Student: The target is a Faecalibaculum C_GCAxxG_C_C family protein: MSLVEYGEKYYREGGYNCAESVLHAANEYYGLGLHEHDMRCMAGFGGGMFVGSVCGTLVGAQAALSAMIIEVKAHDQMEEIRPASQRLHRNFRNAYNAVECKDIKKDWHTKELKCWKTVEQACRVLEQTVNELELPQAA

The starting binder is a nanobody: QWQLVESGGGLVQAGGSLRLSCTASGFPVSRAVMGWYRQTAGNEREWVAFIWLGGVTNYADSVKGRFTISRDNAKNTVYLQMNSLKPEDTAVYYCAAESLSEGRTSWGQGTPVTVSS

Computed backbone of the complex, before any changes:
Amino acid sequence: MSLVEYGEKYYREGGYNCAESVLHAANEYYGLGLHEHDMRCMAGFGGGMFVGSVCGTLVGAQAALSAMIIEVKAHDQMEEIRPASQRLHRNFRNAYNAVECKDIKKDWHTKELKCWKTVEQACRVLEQTVNELELPQAA
Amino acid sequence: QWQLVESGGGLVQAGGSLRLSCTASGFPVSRAVMGWYRQTAGNEREWVAFIWLGGVTNYADSVKGRFTISRDNAKNTVYLQMNSLKPEDTAVYYCAAESLSEGRTSWGQGTPVTVSS
Repeated sequence: MSLVEYGEKYYREGGYNCAESVLHAANEYYGLGLHEHDMRCMAGFGGGMFVGSVCGTLVGAQAALSAMIIEVKAHDQMEEIRPASQRLHRNFRNAYNAVECKDIKKDWHTKELKCWKTVEQACRVLEQTVNELELPQAA
Repeated sequence: QWQLVESGGGLVQAGGSLRLSCTASGFPVSRAVMGWYRQTAGNEREWVAFIWLGGVTNYADSVKGRFTISRDNAKNTVYLQMNSLKPEDTAVYYCAAESLSEGRTSWGQGTPVTVSS
């Protein structure tokens, strides 16, 4: 199954919110080794933390990227986590022209699909970012 | 400076196994996205497997279930265990280290693998 197909499984079939869906999908697709209990911390990031703030899918994607990079703690690996996170954020902004839930919903939310299109595209943005980090680029 | 030395290539019959090693110097292997690529004559290098700083692995579809990348931080070495080898796995295999801080890749010199039918 693709990352997007896992995103559909969790969001549309599983009833998870947007942040939860992206992290659950990434956990299964990339084999992050996160347990169910660990991923419950995403629950409060849905709906832009329920106030229309930072999109939950960006938070879920960032959590996945952190699990791929960090061995113990961020301060040990700032040279790695900072540029990787900045790339994720740039790719996200390029895809949506926004980062906040309230702004993204204007173009990406529908009555029938809710935020599925947002979850789908965030899965593609995460995969794009991982591929860019794995493949050589000129300095 | 980052240096990578591959070993373990050779001739093996189809269905056989081979283990490649890549020893790094100048940096800990846990600070880079470590990977294996392969190249056949007249073609571009293609990625085979990656192991991320946190231990997460990623595989090309053509090798999933047959190849395993692993890392030994104490020996500063990355391995590629290749099982159920096929003639189409014949290539020169390269170890690579991607620096996330600098956005550049360091390469080993390559180790040839030949799988005969």

Where do they meet?

Tutor: At a hydrophobic target patch including Leu32, Met68, Ile69, Val130 and Leu133, bordered by acidic Glu71, Glu80 and Glu134. Numbering runs sequentially along each chain, without an antibody scheme. All structures and outcomes here are computed predictions rather than measurements.

Student: The first trial combines Arg31Ser, Arg104Lys and Thr105His. In CDR1, Arg31 salt-bridges target Glu80; in CDR3, Arg104 has no steady partner and Thr105 grazes target Pro136. Is it worth synthesizing for tighter binding?

Tutor: No, predicted binding is far worse, with no reliable placement. Losing the salt bridge may contribute, though the substitutions cannot be separated.

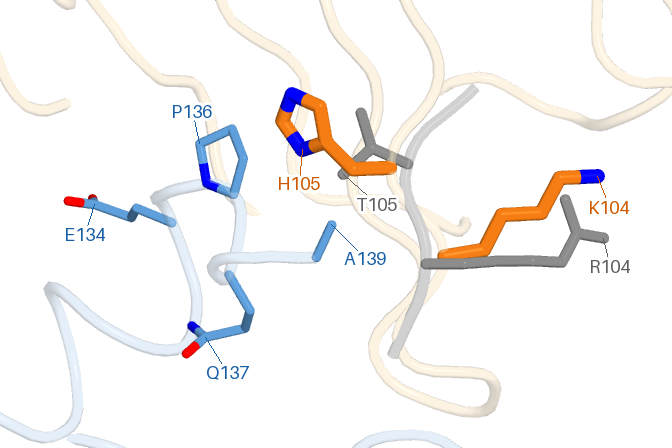
Thr105His and Arg104Lys near target Pro136 and Gln137, with old side chains gray, new ones orange and target residues blue. The close-ups each come from a single predicted structure, whose polar contacts are dashed; the description keeps to bonds found in a majority of the models.

Student: Would Glu98Asp with Arg104Gly hurt the grip? In CDR3, Glu98 brushes target Leu133 and Pro136, while Arg104 lacks a partner.

Tutor: Yes, it is expected to weaken binding, and the pose becomes uncertain. Such faint original contacts don't explain why.

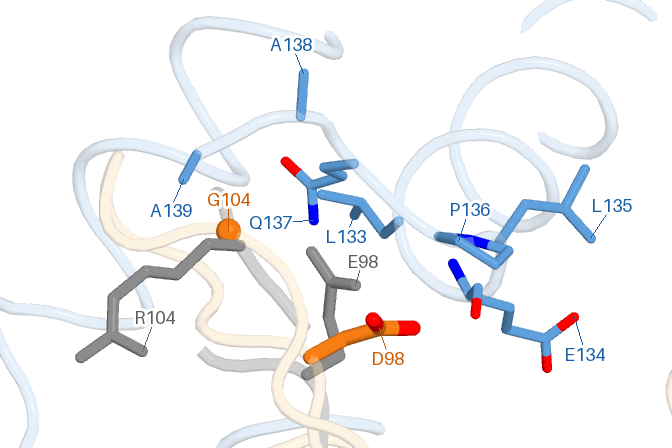
Glu98Asp and Arg104Gly near target Leu133 and Pro136.

Student: How do Phe50Tyr, Leu53Val and Leu100Met affect the bound state? In CDR2, Phe50 meets target Glu134 and Leu135, and Leu53 target Ile69 and Glu80. CDR3's Leu100 touches target Ile69, Glu80 and Leu133.

Tutor: The modelled state is greatly destabilised, without a dependable pose. Reshaping these packing residues together probably spoils the fit.

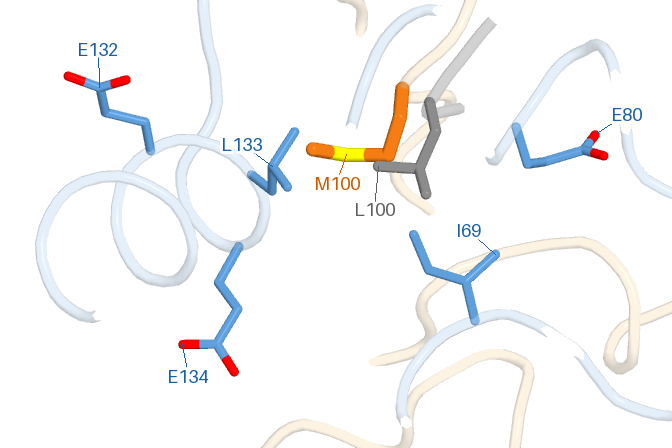
Leu100Met, overlaid on the earlier pose, near target Ile69, Glu80 and Leu133.

Student: Sort Leu53Phe with Asn58His: stronger, weaker or unchanged? Leu53 rests against target Ile69 and Glu80; CDR2's Asn58 hydrogen-bonds to target Glu134.

Tutor: A much weaker predicted binder, with no clear docking. The phenyl ring may crowd the target, and histidine may not reproduce the bond.

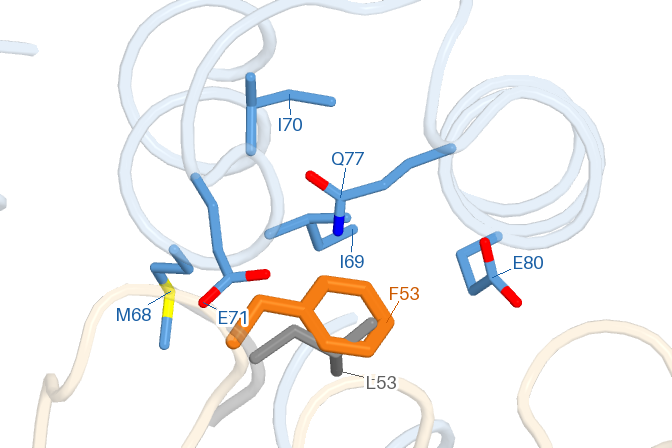
Leu53Phe, overlaid on the earlier pose, near target Ile69 and Glu80.

Student: Is Leu53Tyr with Glu102Leu preferred over the running best? Leu53 contacts target Ile69 and Glu80; CDR3's Glu102 has no lasting contact.

Tutor: No, the starting design is predicted to bind far better. The variant finds no convincing pose, perhaps because position 53 has little room for an aromatic ring.

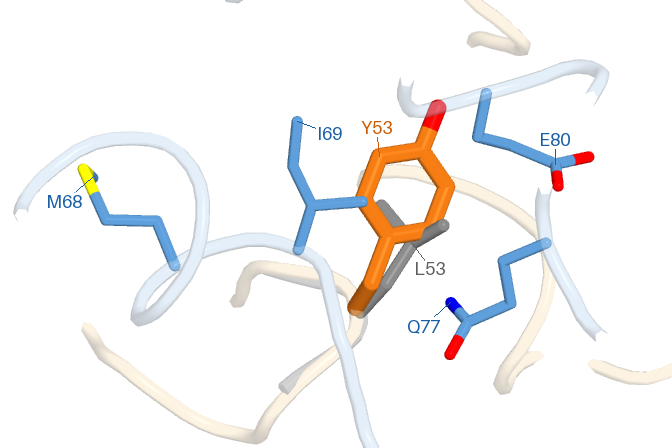
Leu53Tyr, overlaid on the earlier pose, near target Ile69 and Glu80.

Student: Are Leu53Pro, Gly54Ala and Asn58Gln a help, a hindrance or neither? Leu53 touches target Ile69 and Glu80, Gly54 bonds backbone to backbone with target Met68, and Asn58 bonds to target Glu134.

Tutor: A large predicted help, and this becomes the running best. Pro53 stays against target Ile69. Ala54 keeps the backbone bond and adds packing against target Met68 and Ile69, while Gln58 only skims the surface. Binder Arg31 gains a bond to target Asp76's backbone, though framework Tyr37 loses its bond to target Glu134 and Trp47 leaves target Leu135. Plausibly proline stiffens the loop while alanine's methyl fills a small gap, but no substitution earns the credit alone.

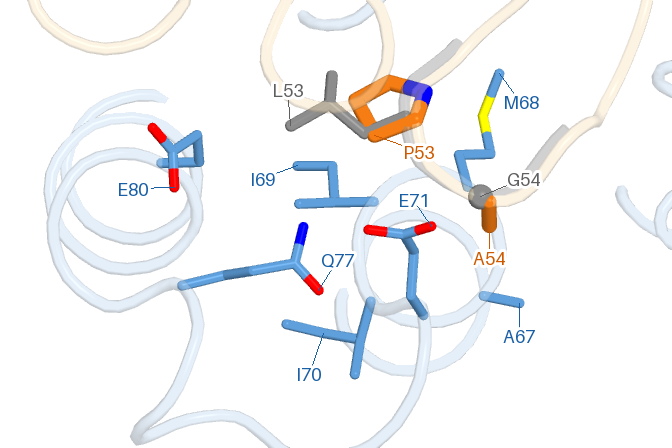
Gly54Ala and Leu53Pro near target Met68 and Ile69.

Student: Is Gln58Thr with Thr105Ala worth making? Gln58 grazes target Tyr30, Met68 and Glu134; Thr105 now rests on target Pro136.

Tutor: No, expected binding is far worse. Thr58 hydrogen-bonds to target Glu134 and Ala105 still meets target Pro136, but binder Phe50 loses target Leu135. The new bond may not repay the disturbed packing.

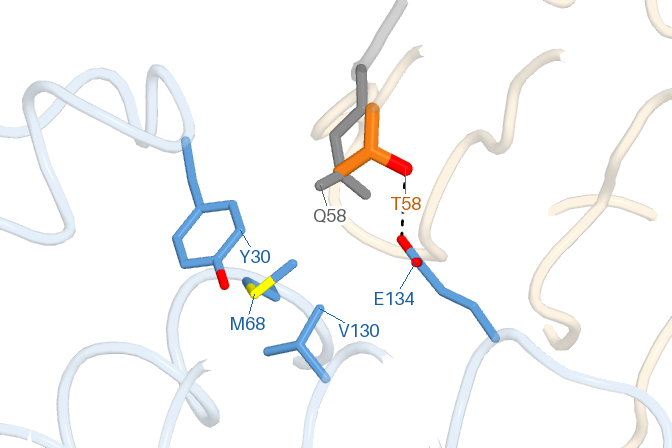
Gln58Thr near target Tyr30, Met68 and Glu134.

Student: Would Glu98Thr with Glu102Thr hurt the grip? Glu98 now lies against target Glu134; Glu102 has no steady partner.

Tutor: No, predicted binding improves, and both join the running best. Thr98 brushes target Leu133 and Glu134, Thr102 brushes target Gln137, and binder Trp47 regains target Leu135. With the threonines touching so lightly, the likely benefit is less negative charge facing an acidic surface.

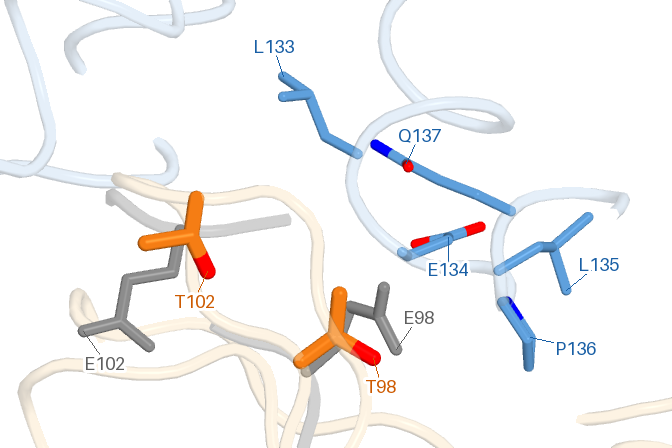
Glu98Thr and Glu102Thr near target Glu134 and Gln137.

Student: What do Val56Leu and Thr105Ser do to the bound state? CDR2's Val56 sits against target Leu32 and Met68, and Thr105 against target Pro136.

Tutor: They strongly destabilise it in the prediction. Both positions keep their partners and Leu56 adds target Tyr30, but binder Gln58 loses its packing there and Trp47 loses target Leu135. The longer leucine may displace its neighbour.

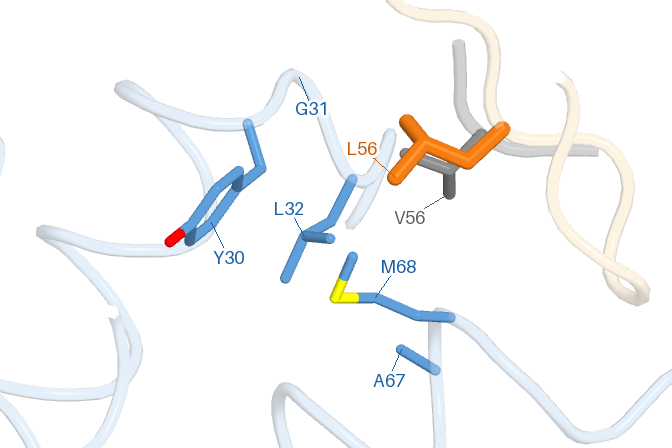
Val56Leu near target Tyr30, Leu32 and Met68.

Student: Stronger, weaker or unchanged with Arg31Ser, Val33Arg and Phe50Tyr? Arg31 engages target Asp76, Gln77 and Glu80, CDR1's Val33 target Glu134, and Phe50 target Glu134 and Leu135.

Tutor: Much weaker, as modelled. Arg33 salt-bridges target Glu134, but Ser31 and Tyr50 hardly reach the target, and binder Trp52 loses target Ile69. The added charge pair apparently cannot replace that packing.

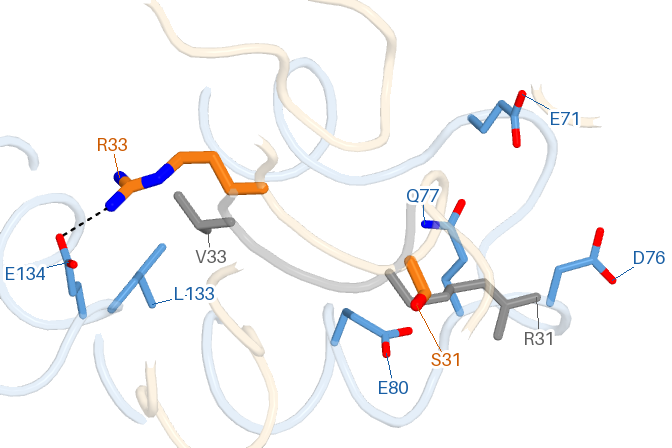
Arg31Ser and Val33Arg near target Asp76, Glu80 and Glu134.

Student: Would Pro53His, Gln58Trp and Leu100Met be preferred? Pro53 touches target Ile69, Gln58 now packs against target Tyr30 and bonds to its backbone, and Leu100 meets target Ile69, Glu80 and Leu133.

Tutor: No, the running best has far better predicted binding. The variant cannot be placed reliably, possibly because the bulkier CDR2 side chains don't fit.

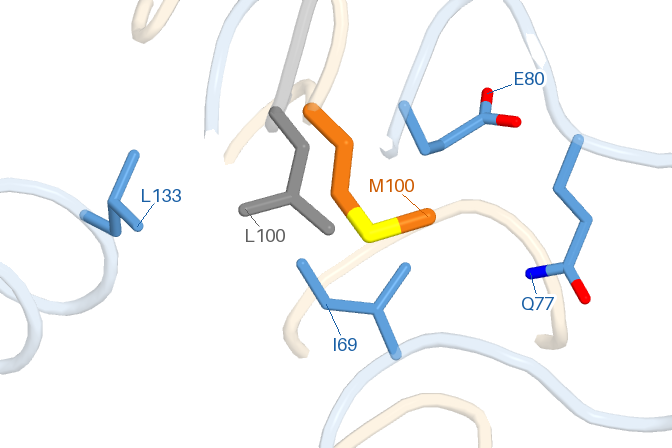
Leu100Met, overlaid on the earlier pose, near target Ile69 and Leu133.

Student: What is your verdict on Ser30His, Trp52Val and Pro53His? CDR1's Ser30 skims target Glu71 and Gln77, and Pro53 touches target Ile69. Trp52 covers target Met68, Ile69, Val130 and Leu133, and hydrogen-bonds to Glu134.

Tutor: A major predicted hindrance, leaving no trustworthy pose. Valine probably cannot span the patch that tryptophan covers.

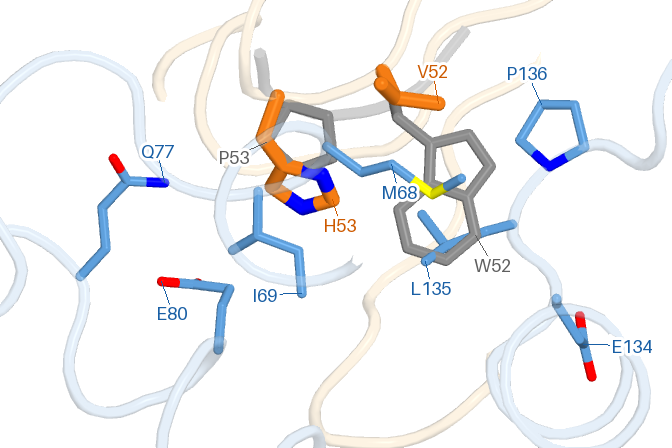
Trp52Val and Pro53His near target Met68, Ile69 and Glu134.

Student: Is Gln58Arg with Arg104Thr worth synthesizing? Gln58 bonds to target Tyr30's backbone; Arg104 now grazes target Gln137.

Tutor: Probably not; predicted binding is about the same, so the running best stays. Arg58 lies against target Tyr30 and salt-bridges target Glu134, while Thr104 has no steady contact. Framework Arg71 loses its bridge to target Glu71, so gains and losses may cancel.

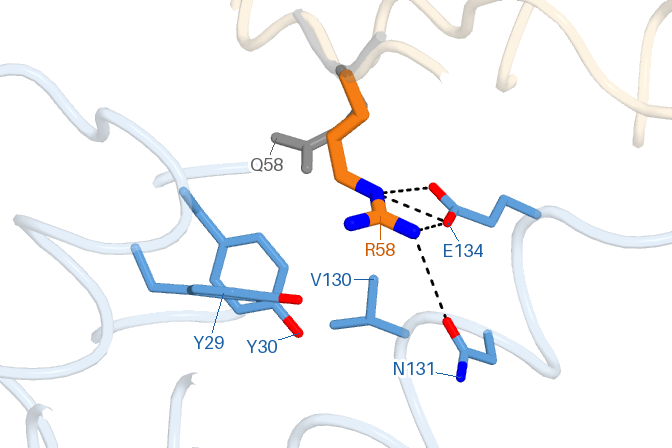
Gln58Arg near target Tyr30 and Glu134.

Student: Would Trp52Phe, Thr98Met and Leu100Met hurt the grip? Trp52 covers the hydrophobic patch and bonds to target Glu134, Thr98 brushes target Leu133 and Glu134, and Leu100 meets target Ile69, Glu80 and Leu133.

Tutor: Yes, computed binding weakens greatly, and the pose is unresolved. Phenylalanine lacks tryptophan's reach and hydrogen-bond donor, which may matter, although the methionines could also be responsible.

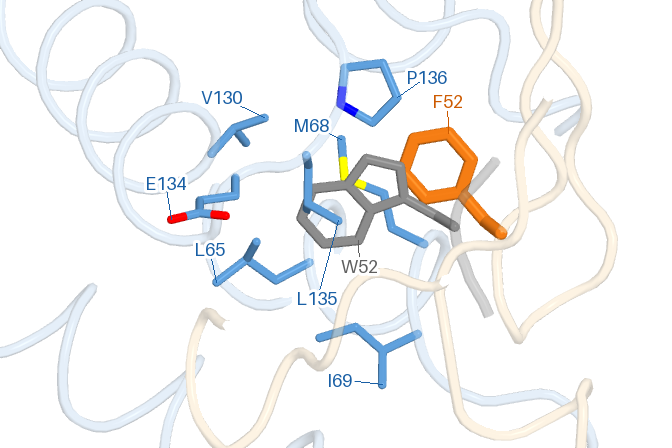
Trp52Phe near target Met68, Val130 and Glu134.

Student: How does the bound state respond to Arg31Tyr, Ala54Leu and Val56Met? Arg31 engages target Asp76, Gln77 and Glu80, Ala54 target Met68 and Ile69, and Val56 target Leu32 and Met68.

Tutor: It is predicted to be heavily destabilised, with no settled placement. Leucine may be too large where the backbones meet, and tyrosine removes a positive charge beside acidic residues.

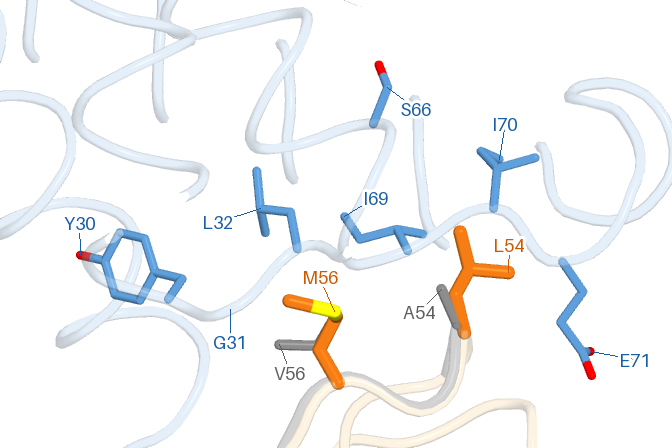
Ala54Leu and Val56Met, overlaid on the earlier pose, near target Leu32 and Ile69.

Student: Which bin takes Pro53Ile with Ala54Ser? Pro53 touches target Ile69; Ala54 touches target Met68 and Ile69.

Tutor: Weaker predicted binder. Ile53 adds target Glu80, and Ser54 adds bonds to the backbone of target Ala67 and Met68, but binder Arg31 loses its packing against target Gln77 and Glu80. Giving up proline's rigidity or burying a hydroxyl may cost more than the bonds return.

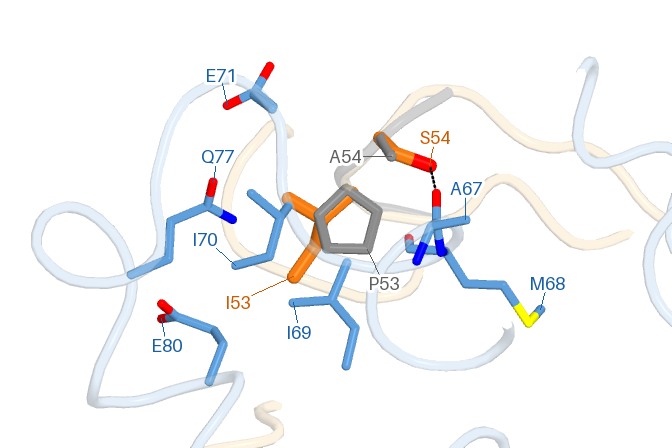
Ala54Ser and Pro53Ile near target Ala67, Met68 and Ile69.

Student: Which design is best overall?

Tutor: The one carrying Leu53Pro, Gly54Ala, Asn58Gln, Glu98Thr and Glu102Thr, predicted to bind far better than the start: QWQLVESGGGLVQAGGSLRLSCTASGFPVSRAVMGWYRQTAGNEREWVAFIWPAGVTQYADSVKGRFTISRDNAKNTVYLQMNSLKPEDTAVYYCAATSLSTGRTSWGQGTPVTVSS

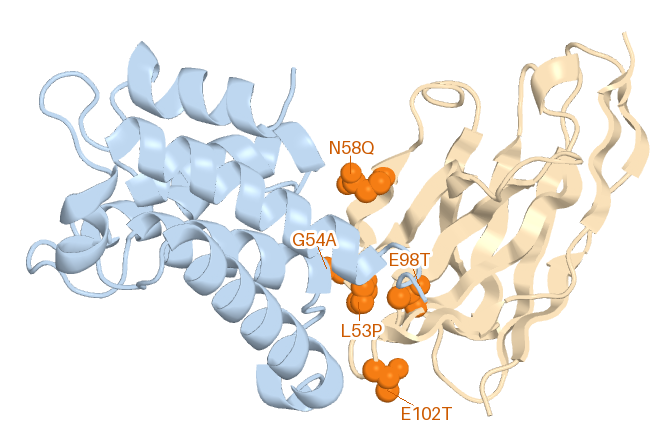
The final complex, with target pale blue, binder pale orange and side chains differing from the start as orange spheres.

Student: What does this target want from a binder?

Tutor: The predictions favor a closely fitted CDR2: Trp52 across the hydrophobic patch, compact Pro53, Ala54 and Val56 around target Met68 and Ile69, and Gln58 reaching target Tyr30. Binder Phe50 and Leu100 extend the nonpolar packing. For the acidic rim, they favor positive binder Arg31 and Arg71, with neutral threonines replacing the glutamates at 98 and 102.

They argue against shrinking Trp52, enlarging positions 53, 54 and 56, or trading packing for an extra polar bond. Since every trial combines substitutions, each single-position preference remains an inference.